# Designing a minibinder against a VapC family toxin

Target, a type II toxin-antitoxin system VapC family toxin from Euryarchaeota archaeon: MSEEEAIEGGRLERIYLDTCVWCRLFDELDHERIMEEFRAIVRILDKARMGRLVIVKSEVLFYEISRMTGDERDTVERLIDEISDEMIRTTVKTKEVMEDLVSECGLNPVDALHIALAIEHDVDLFLTTDSEILNKRDCIEHYGVDVKNPVEYGAGIDGC

Starting binder: NMLFDVVLRKFPGDQEEIKQEIREIIRRFYEQGRDEALEILMEALLGGDLEAAQRKAKELLAQ

The two are predicted to dock like this:
Amino acid sequence: MSEEEAIEGGRLERIYLDTCVWCRLFDELDHERIMEEFRAIVRILDKARMGRLVIVKSEVLFYEISRMTGDERDTVERLIDEISDEMIRTTVKTKEVMEDLVSECGLNPVDALHIALAIEHDVDLFLTTDSEILNKRDCIEHYGVDVKNPVEYGAGIDGC
Amino acid sequence: NMLFDVVLRKFPGDQEEIKQEIREIIRRFYEQGRDEALEILMEALLGGDLEAAQRKAKELLAQ
């Protein structure tokens, strides 16, 4: 038994889901990869609902969702609020980290802002389906946050 | 529970009676402290067969 399993008051893993991950839940499941990602995301959210990990939410996430058109916007917002109780917010340090990520890792500013929020608030894992972010994970990880596609979350535990 | 509604809406949209029956079955799983309902739905999603999910879930509850 690991020491984490023996300590009830131990720290839970804190995870930031990118906008594209939340939105994947409402996409058509017309490709095998999209189905795999959907199923992985549902399992992660179920663990959060059961109190086995923490999903954070942010001002930037809600801003992007508020710009969506269509009926899914309100449903996505309510789901995020049902799953997550922890809102993280931008500060002047967040902007400094964001600018550094843009210049050092080549991220676009909105992606860098999401990731800078995660870094500043000590998030353990940033989940995304965006290949541009995933292709830059080696650079991003120098800042102290892991970056994965949702399908990698469960598969990476035992090193397959 | 919105998460299960998200999963249920992935099945053909004109099966509202069976979807409501499945929501009740899921509730009974959680009342018993069991978490098998999500995986039953996720497996049924691959086959597109909500009636099979309902039958399997009823069988497991009878145990």

The structures and outcomes described here are all computed, resting on a model's own judgment of the interface, and none has been measured in a laboratory.

## The outer faces of helix 1 and helix 3

The first variant carries two mutations, V6D on the binder's helix 1 and L46Q near the end of its helix 3. In the starting design, Val6 sits against the target's Leu25, Phe26 and Phe38, while Leu46 rests on the target's Arg39. The variant is a far poorer predicted binder, so the starting design remains the running best. The model finds no placement it trusts, which leaves no new contacts to read. A likely factor is that V6D puts a negative charge where the target offers mostly nonpolar surface, though L46Q changes at the same time.

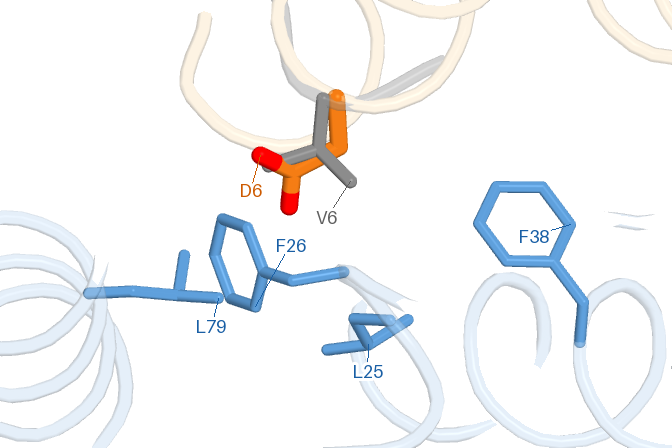
Close-up of V6D laid onto the earlier design's pose, with the old side chain gray, the new one orange, and the target's Leu25, Phe26, Phe38 and Leu79 blue. Dashes in these pictures mark polar contacts in a single prediction; some don't hold up in repeat predictions, and the text doesn't count them.

The next variant starts again from the running best and combines M2L, L3K and K10R on helix 1 with Y30W on helix 2. Met2 packs against the target's Thr75, Arg78, Leu79 and Glu82, and its backbone hydrogen-bonds to Glu82. Leu3 covers Val42, Leu45 and Asp46. The side chain of Lys10 hydrogen-bonds to the target's backbone at Leu25 and Asp27 and lies along Leu29 and Phe38, and Tyr30 hydrogen-bonds to Arg49. With all four changed, the modelled interaction gets much weaker and the running best stays. No dependable pose emerges, so the loss can't be assigned to one mutation. L3K may contribute, since it replaces a nonpolar side chain with a charged one beside Val42 and Leu45.

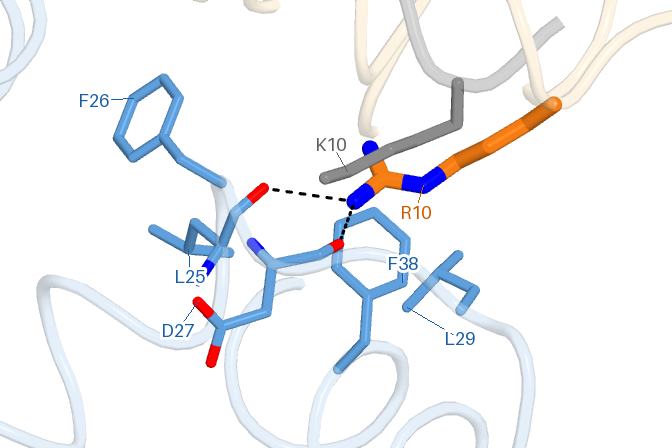
Close-up of K10R, with the target's Leu25, Phe26, Asp27, Leu29 and Phe38.

Another variant changes only helix 3, with D35E and L46F. Asp35 forms a salt bridge with the target's Arg52, and Leu46 packs against Arg39. This pair is expected to hurt binding, by a plain margin, and the running best is unchanged. Here the pose can be read: Glu35 keeps its negative charge but now lies against Met50, without the salt bridge, while Phe46 reaches Met35 as well as Arg39. The lost charge pair is a plausible reason, and the extra contact from the larger Phe46 evidently doesn't make up for the change.

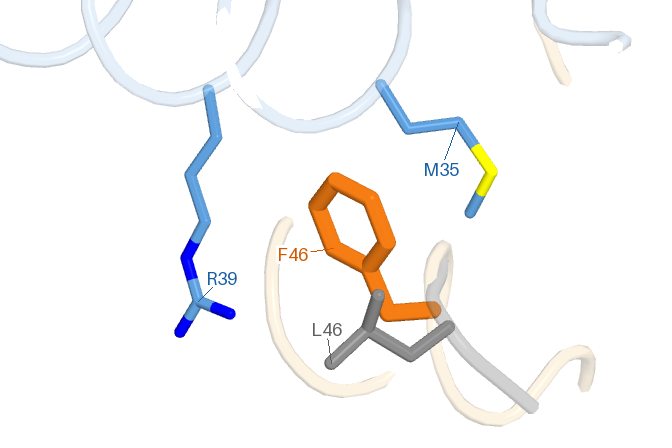
Close-up of L46F, with the target's Met35 and Arg39.

The following variant joins M2Q on helix 1 to L38K, M42I and L46H on helix 3. Met2 has the contacts already described around Leu79 and Glu82. Leu38 packs on the target's Val42 and Asp46, Met42 on Arg39 and Val42, and Leu46 on Arg39. The result is a far poorer predicted binder, and the starting design is still the one to beat. Again the model gives no pose worth interpreting. Three of the four mutations bring in polar or charged side chains where nonpolar ones had packed, which probably weakens the interface, but their separate effects are unknown.

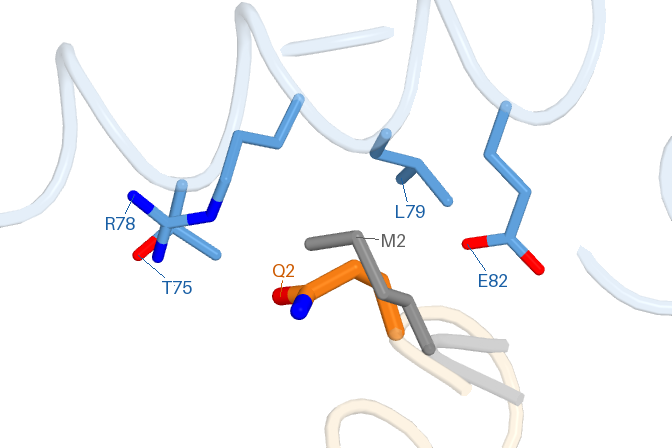
Close-up of M2Q, with the target's Thr75, Arg78, Leu79 and Glu82.

## Position 3, where helix 1 meets Val42, Leu45 and Asp46

Here L3K returns, this time with R9L, both on helix 1. Leu3 packs on the target's Val42, Leu45 and Asp46, whereas Arg9 only grazes Phe26. The modelled interaction becomes much weaker, and the running best is kept. The prediction offers no trustworthy new contacts. A charged Lys3 beside nonpolar Val42 and Leu45 is a reasonable suspect, especially as Arg9 had little contact to lose, but the variant doesn't separate the two.

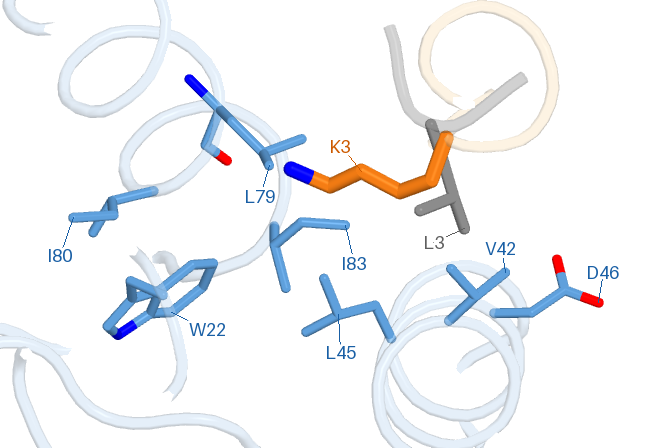
Close-up of L3K laid onto the earlier design's pose, with target residues including Val42, Leu45, Asp46 and Ile83.

Next come L3S, at the same helix 1 position, and E39D on helix 3. Besides Leu3's packing, this touches Glu39, which holds a salt bridge with the target's Arg43. The variant is expected to bind far less well than the running best, which carries on. Its pose is too uncertain to show what replaces the old contacts. Ser3 is small and polar, so it probably covers the nonpolar surface poorly; Asp39 keeps the negative charge on a shorter side chain, and its share of the loss is unclear.

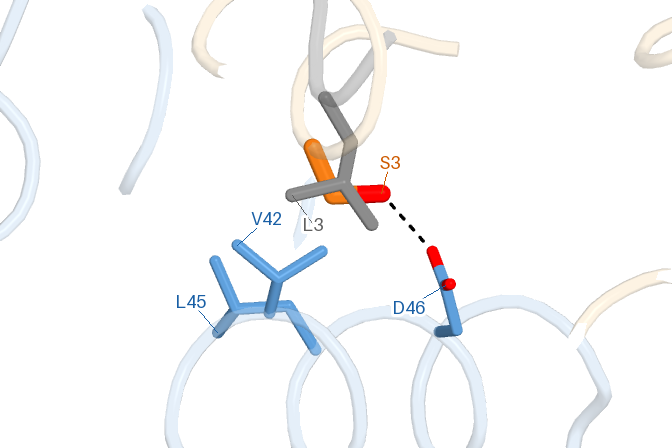
Close-up of L3S, with the target's Val42, Leu45 and Asp46.

A further variant makes L3I and R9K, both on helix 1. The old residues are again Leu3, against Val42, Leu45 and Asp46, and Arg9, with its slight touch on Phe26. Predicted binding is essentially unchanged, and the running best stays in place. Ile3 still packs on Leu45 and Asp46 and adds Arg49 and Ile83, although Val42 drops out of its contacts. Lys9 has no lasting contact with the target. Ile3 probably works here because it remains a nonpolar side chain of similar size.

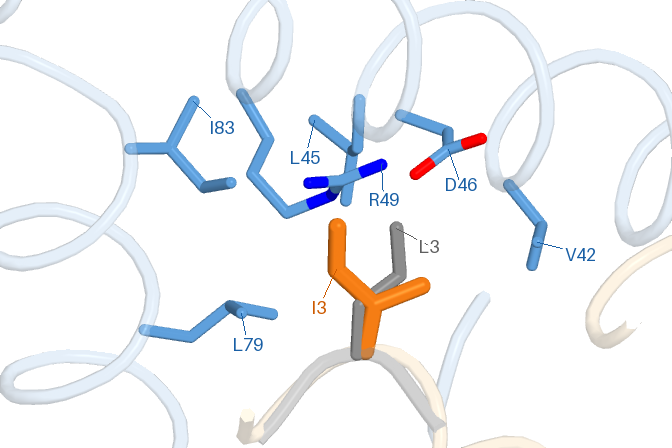
Close-up of L3I, with target residues including Val42, Leu45, Asp46, Arg49 and Ile83.

The variant after that pairs L3A on helix 1 with Y30W on helix 2. Leu3 has its usual three target neighbors, and Tyr30 hydrogen-bonds to and packs on Arg49. It proves a far poorer predicted binder than the running best, so neither mutation is carried forward. There is no reliable pose to compare. Ala3 is nonpolar but much smaller than Leu, so it likely leaves the surface less well filled; Y30W may also play a part.

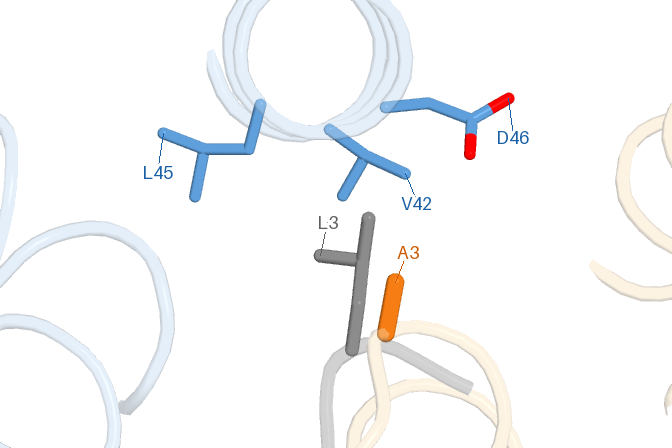
Close-up of L3A laid onto the earlier design's pose, with the target's Val42, Leu45 and Asp46.

## Helix 3 at positions 38 and 39, and the basic stretch of helix 1

Two neighbors on helix 3 change together in L38Y and E39V. Leu38 packs on the target's Val42 and Asp46, and Glu39 pairs with Arg43 in a salt bridge. This variant is a far better predicted binder and becomes the new running best, with both mutations kept. Tyr38 now packs on Asp46 and Arg49, and Val39 on Met50. Elsewhere on the binder, Glu43 picks up Arg43, and Leu46 adds Phe38 and Val42, while Met42 gives up Arg39 and Leu45 gives up Phe38. Val39's nonpolar match with Met50 may be part of the gain, but the two mutations are not tested apart.

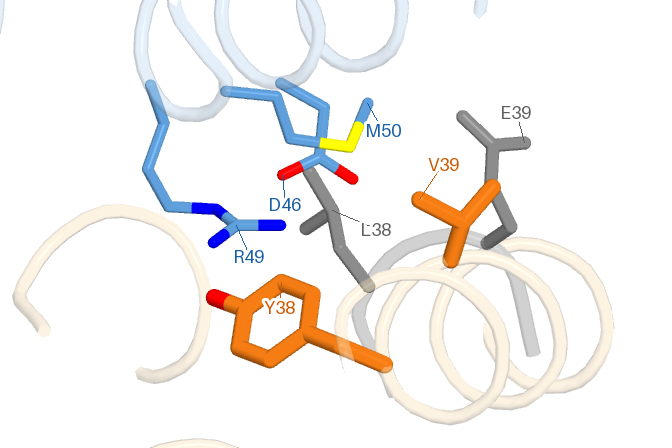
Close-up of L38Y and E39V, with the old binder laid onto the new pose and the target's Asp46, Arg49 and Met50.

From this new running best, a variant makes R9L and K10L on helix 1. Arg9 lightly brushes the target's Phe26 and Thr75. Lys10 hydrogen-bonds through its side chain to the backbone of Leu25 and Asp27, and packs on Leu29 and Phe38. The double mutation is expected to hurt badly, and the running best holds. The binder takes a different pose, in which Leu10 lies on Arg78 and Leu79 and its backbone hydrogen-bonds to Arg78, while Leu9 just reaches Glu82. Leu has no polar group in its side chain, so it can't replace Lys10's hydrogen bonds, a likely part of the loss.

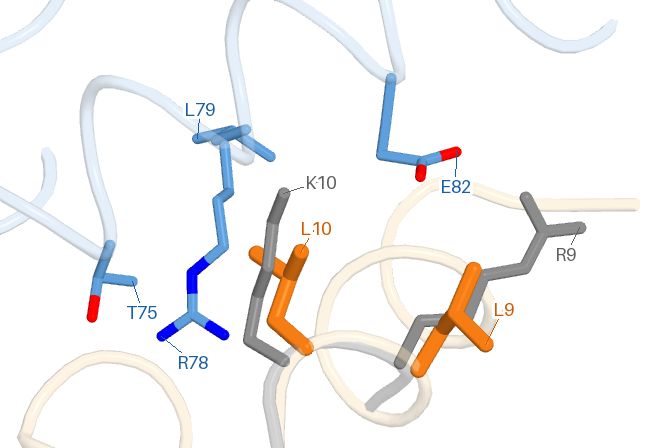
Close-up of K10L and R9L, with the old binder laid onto the new pose and the target's Thr75, Arg78, Leu79 and Glu82.

## The middle and end of helix 3

Now helix 3 takes Y38E and L46V. Tyr38 packs on the target's Asp46 and Arg49, and Leu46 touches Phe38, Arg39, Val42 and Arg43. The modelled interaction gets much weaker, leaving the running best as it was. Glu38 forms a salt bridge with Arg43 but also sits near Asp46, which has the same charge. Val46 keeps only Arg39, and the binder's Glu43 loses its own salt bridge with Arg43. The new charge pair thus comes with the loss of an old one, and repulsion from Asp46 probably adds to the cost.

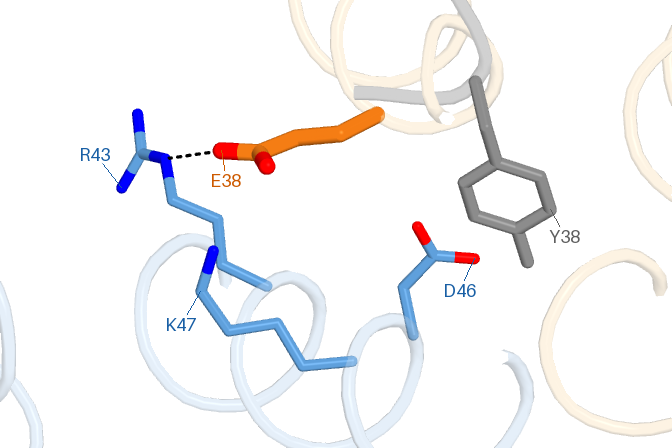
Close-up of Y38E, with the old binder laid onto the new pose and the target's Arg43, Asp46 and Lys47.

The next variant carries R27E and Y30A on helix 2 with Y38K and V39E on helix 3. In the running best, neither Arg27 nor Tyr30 has a lasting contact with the target. Tyr38 packs on Asp46 and Arg49, and Val39 on Met50. The four together make a better predicted binder, by a plain margin, and all are carried into the new running best. Glu27 and Ala30 still make no steady contact. Glu39 stays against Met50 and gains a salt bridge with Arg52, and Met42 adds Asp46. That opposite-charge pair is a plausible benefit. Lys38 packs on Arg49 despite their like charges, and the contacts don't explain why this is tolerated.

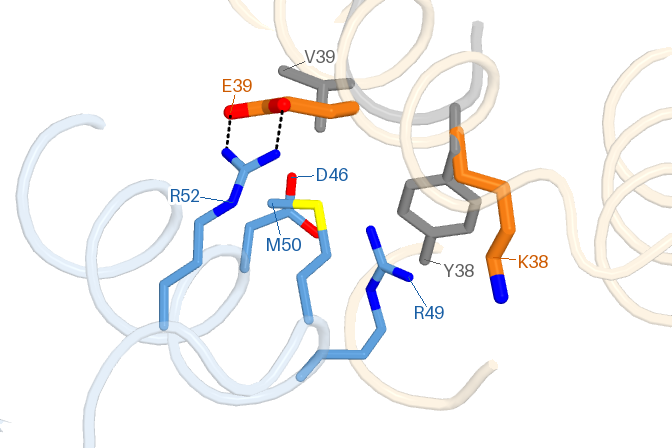
Close-up of V39E and Y38K, with the target's Asp46, Arg49, Met50 and Arg52.

A later variant makes K38L and G47A, both on helix 3. Lys38 packs on the target's Arg49, and Gly47 has no steady target contact. The pair is a far poorer predicted binder, and the running best remains. Leu38 returns to Val42 and Asp46, and Glu39 now pairs with Arg43 but leaves Met50. Asp35 loses its salt bridge with Arg49, and Val6 its packing on Leu25. Leu38's own contacts look reasonable, so they don't explain the drop; the lost Asp35 charge pair may contribute.

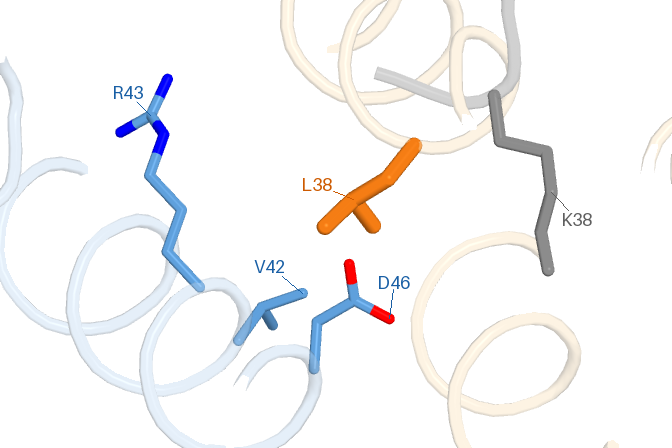
Close-up of K38L, with the old binder laid onto the new pose and the target's Val42, Arg43 and Asp46.

## Both helices at once

Another variant spans the interface with V6I on helix 1 and D35E, E43I and L46F on helix 3. Val6 packs on the target's Leu25, Phe26 and Phe38. Asp35 holds a salt bridge with Arg49 and touches Met50, Glu43 has a salt bridge with Arg43, and Leu46 lies over Arg39, Val42 and Arg43. Predicted binding falls steeply, so the running best is retained. The model reaches no firm pose. Ile43 is uncharged and can't keep the salt bridge with Arg43, which probably matters, though three other mutations come with it.

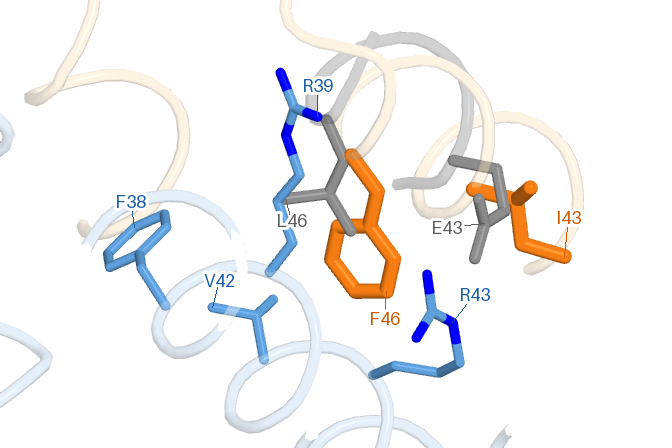
Close-up of L46F and E43I, with the target's Phe38, Arg39, Val42 and Arg43.

The following variant has R9F on helix 1 and E36Q, K38L and L46P on helix 3. Arg9 and Glu36 make only slight contact, with the target's Phe26 and Arg52 respectively. Lys38 packs on Arg49, and Leu46 covers Arg39, Val42 and Arg43. This too is expected to bind far less well, and nothing is carried forward. The binder shifts: Phe9 and Gln36 have no steady contact, Leu38 returns to Val42 and Asp46, and Pro46 meets Met35 instead. The salt bridges of Asp35 with Arg49 and Glu39 with Arg52 both disappear. Proline fits poorly within a helix, so L46P is a likely contributor.

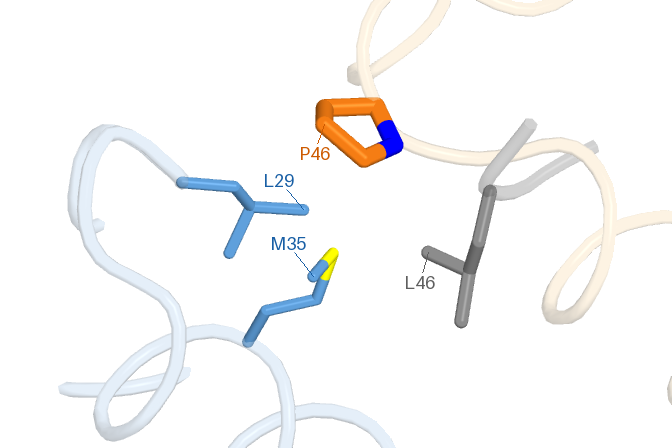
Close-up of L46P, with the old binder laid onto the new pose and the target's Leu29 and Met35.

One more variant combines K10V on helix 1 with E36R, K38R and E43K on helix 3. Lys10 hydrogen-bonds to the target's backbone at Leu25 and Asp27, Glu36 barely reaches Arg52, Lys38 packs on Arg49, and Glu43 pairs with Arg43. The modelled interaction is much weaker, and the running best stands. Val10 keeps Leu29 and Phe38 but not the hydrogen bonds. Arg38 still packs on Arg49, Arg36 and Lys43 have no steady contact, and small gains appear at Arg9 and Leu46. Turning Glu43 positive opposite Arg43 swaps attraction for repulsion, a probable part of the loss.

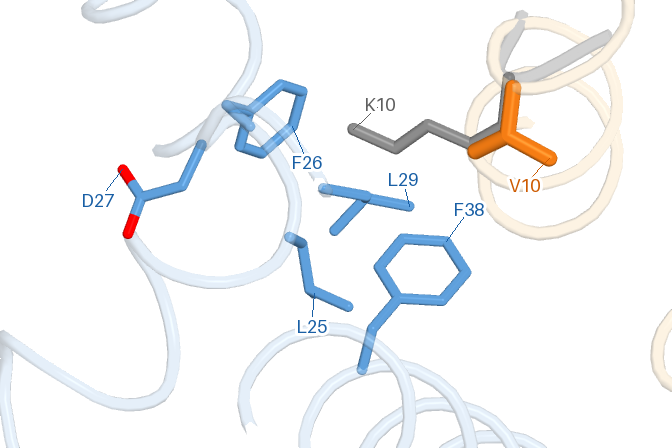
Close-up of K10V, with the target's Leu25, Phe26, Asp27, Leu29 and Phe38.

## The overall best design

The best design overall is the variant that brought in R27E, Y30A, Y38K and V39E. Relative to the start, it differs by R27E, Y30A and L38K, because position 39 is Glu once more. It is a far better predicted binder than the starting design.

Final binder: NMLFDVVLRKFPGDQEEIKQEIREIIERFAEQGRDEAKEILMEALLGGDLEAAQRKAKELLAQ

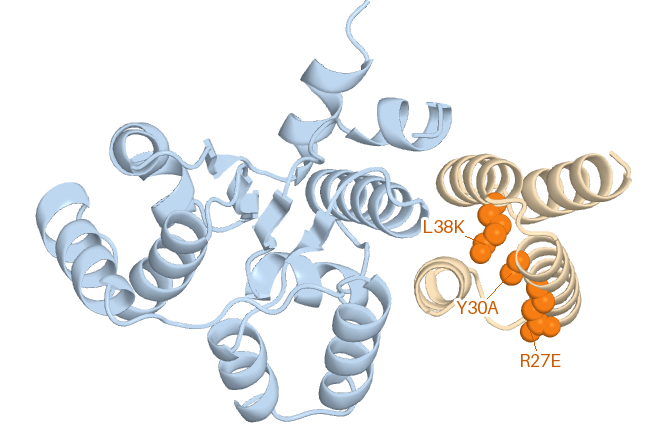
The whole final complex, with the target pale blue, the binder pale orange, and the side chains that differ from the start shown as orange spheres.

## What this target wants from a binder

The predictions favor a nonpolar face on helix 1. Position 3 wants a side chain of Leu or Ile size against Leu45 and Asp46; variants with Lys, Ser or Ala there all do far worse, though always with a second mutation. Met2 and Val6 are best kept, with less certainty, since their replacements were only tried in groups. Position 10 favors Lys, which combines nonpolar packing with hydrogen bonds to the target's backbone; variants with Arg, Leu or Val all lose.

On helix 3, the target's Arg43, Arg49 and Arg52 favor acidic partners: Glu43, Asp35 and Glu39 in the final design. Avoid making position 43 neutral or positive, and don't assume that Glu can stand in for Asp35. Leu46 is the safest choice at its position, as every variant that replaces it is predicted to be poorer, whether the newcomer is polar, larger, smaller or proline.

Position 38 depends on its surroundings. Tyr and then Lys appear in the improved designs, yet Lys also appears in a losing group, and going back to Leu accompanies large losses. Its best side chain is therefore a matter for testing in context, not a rule.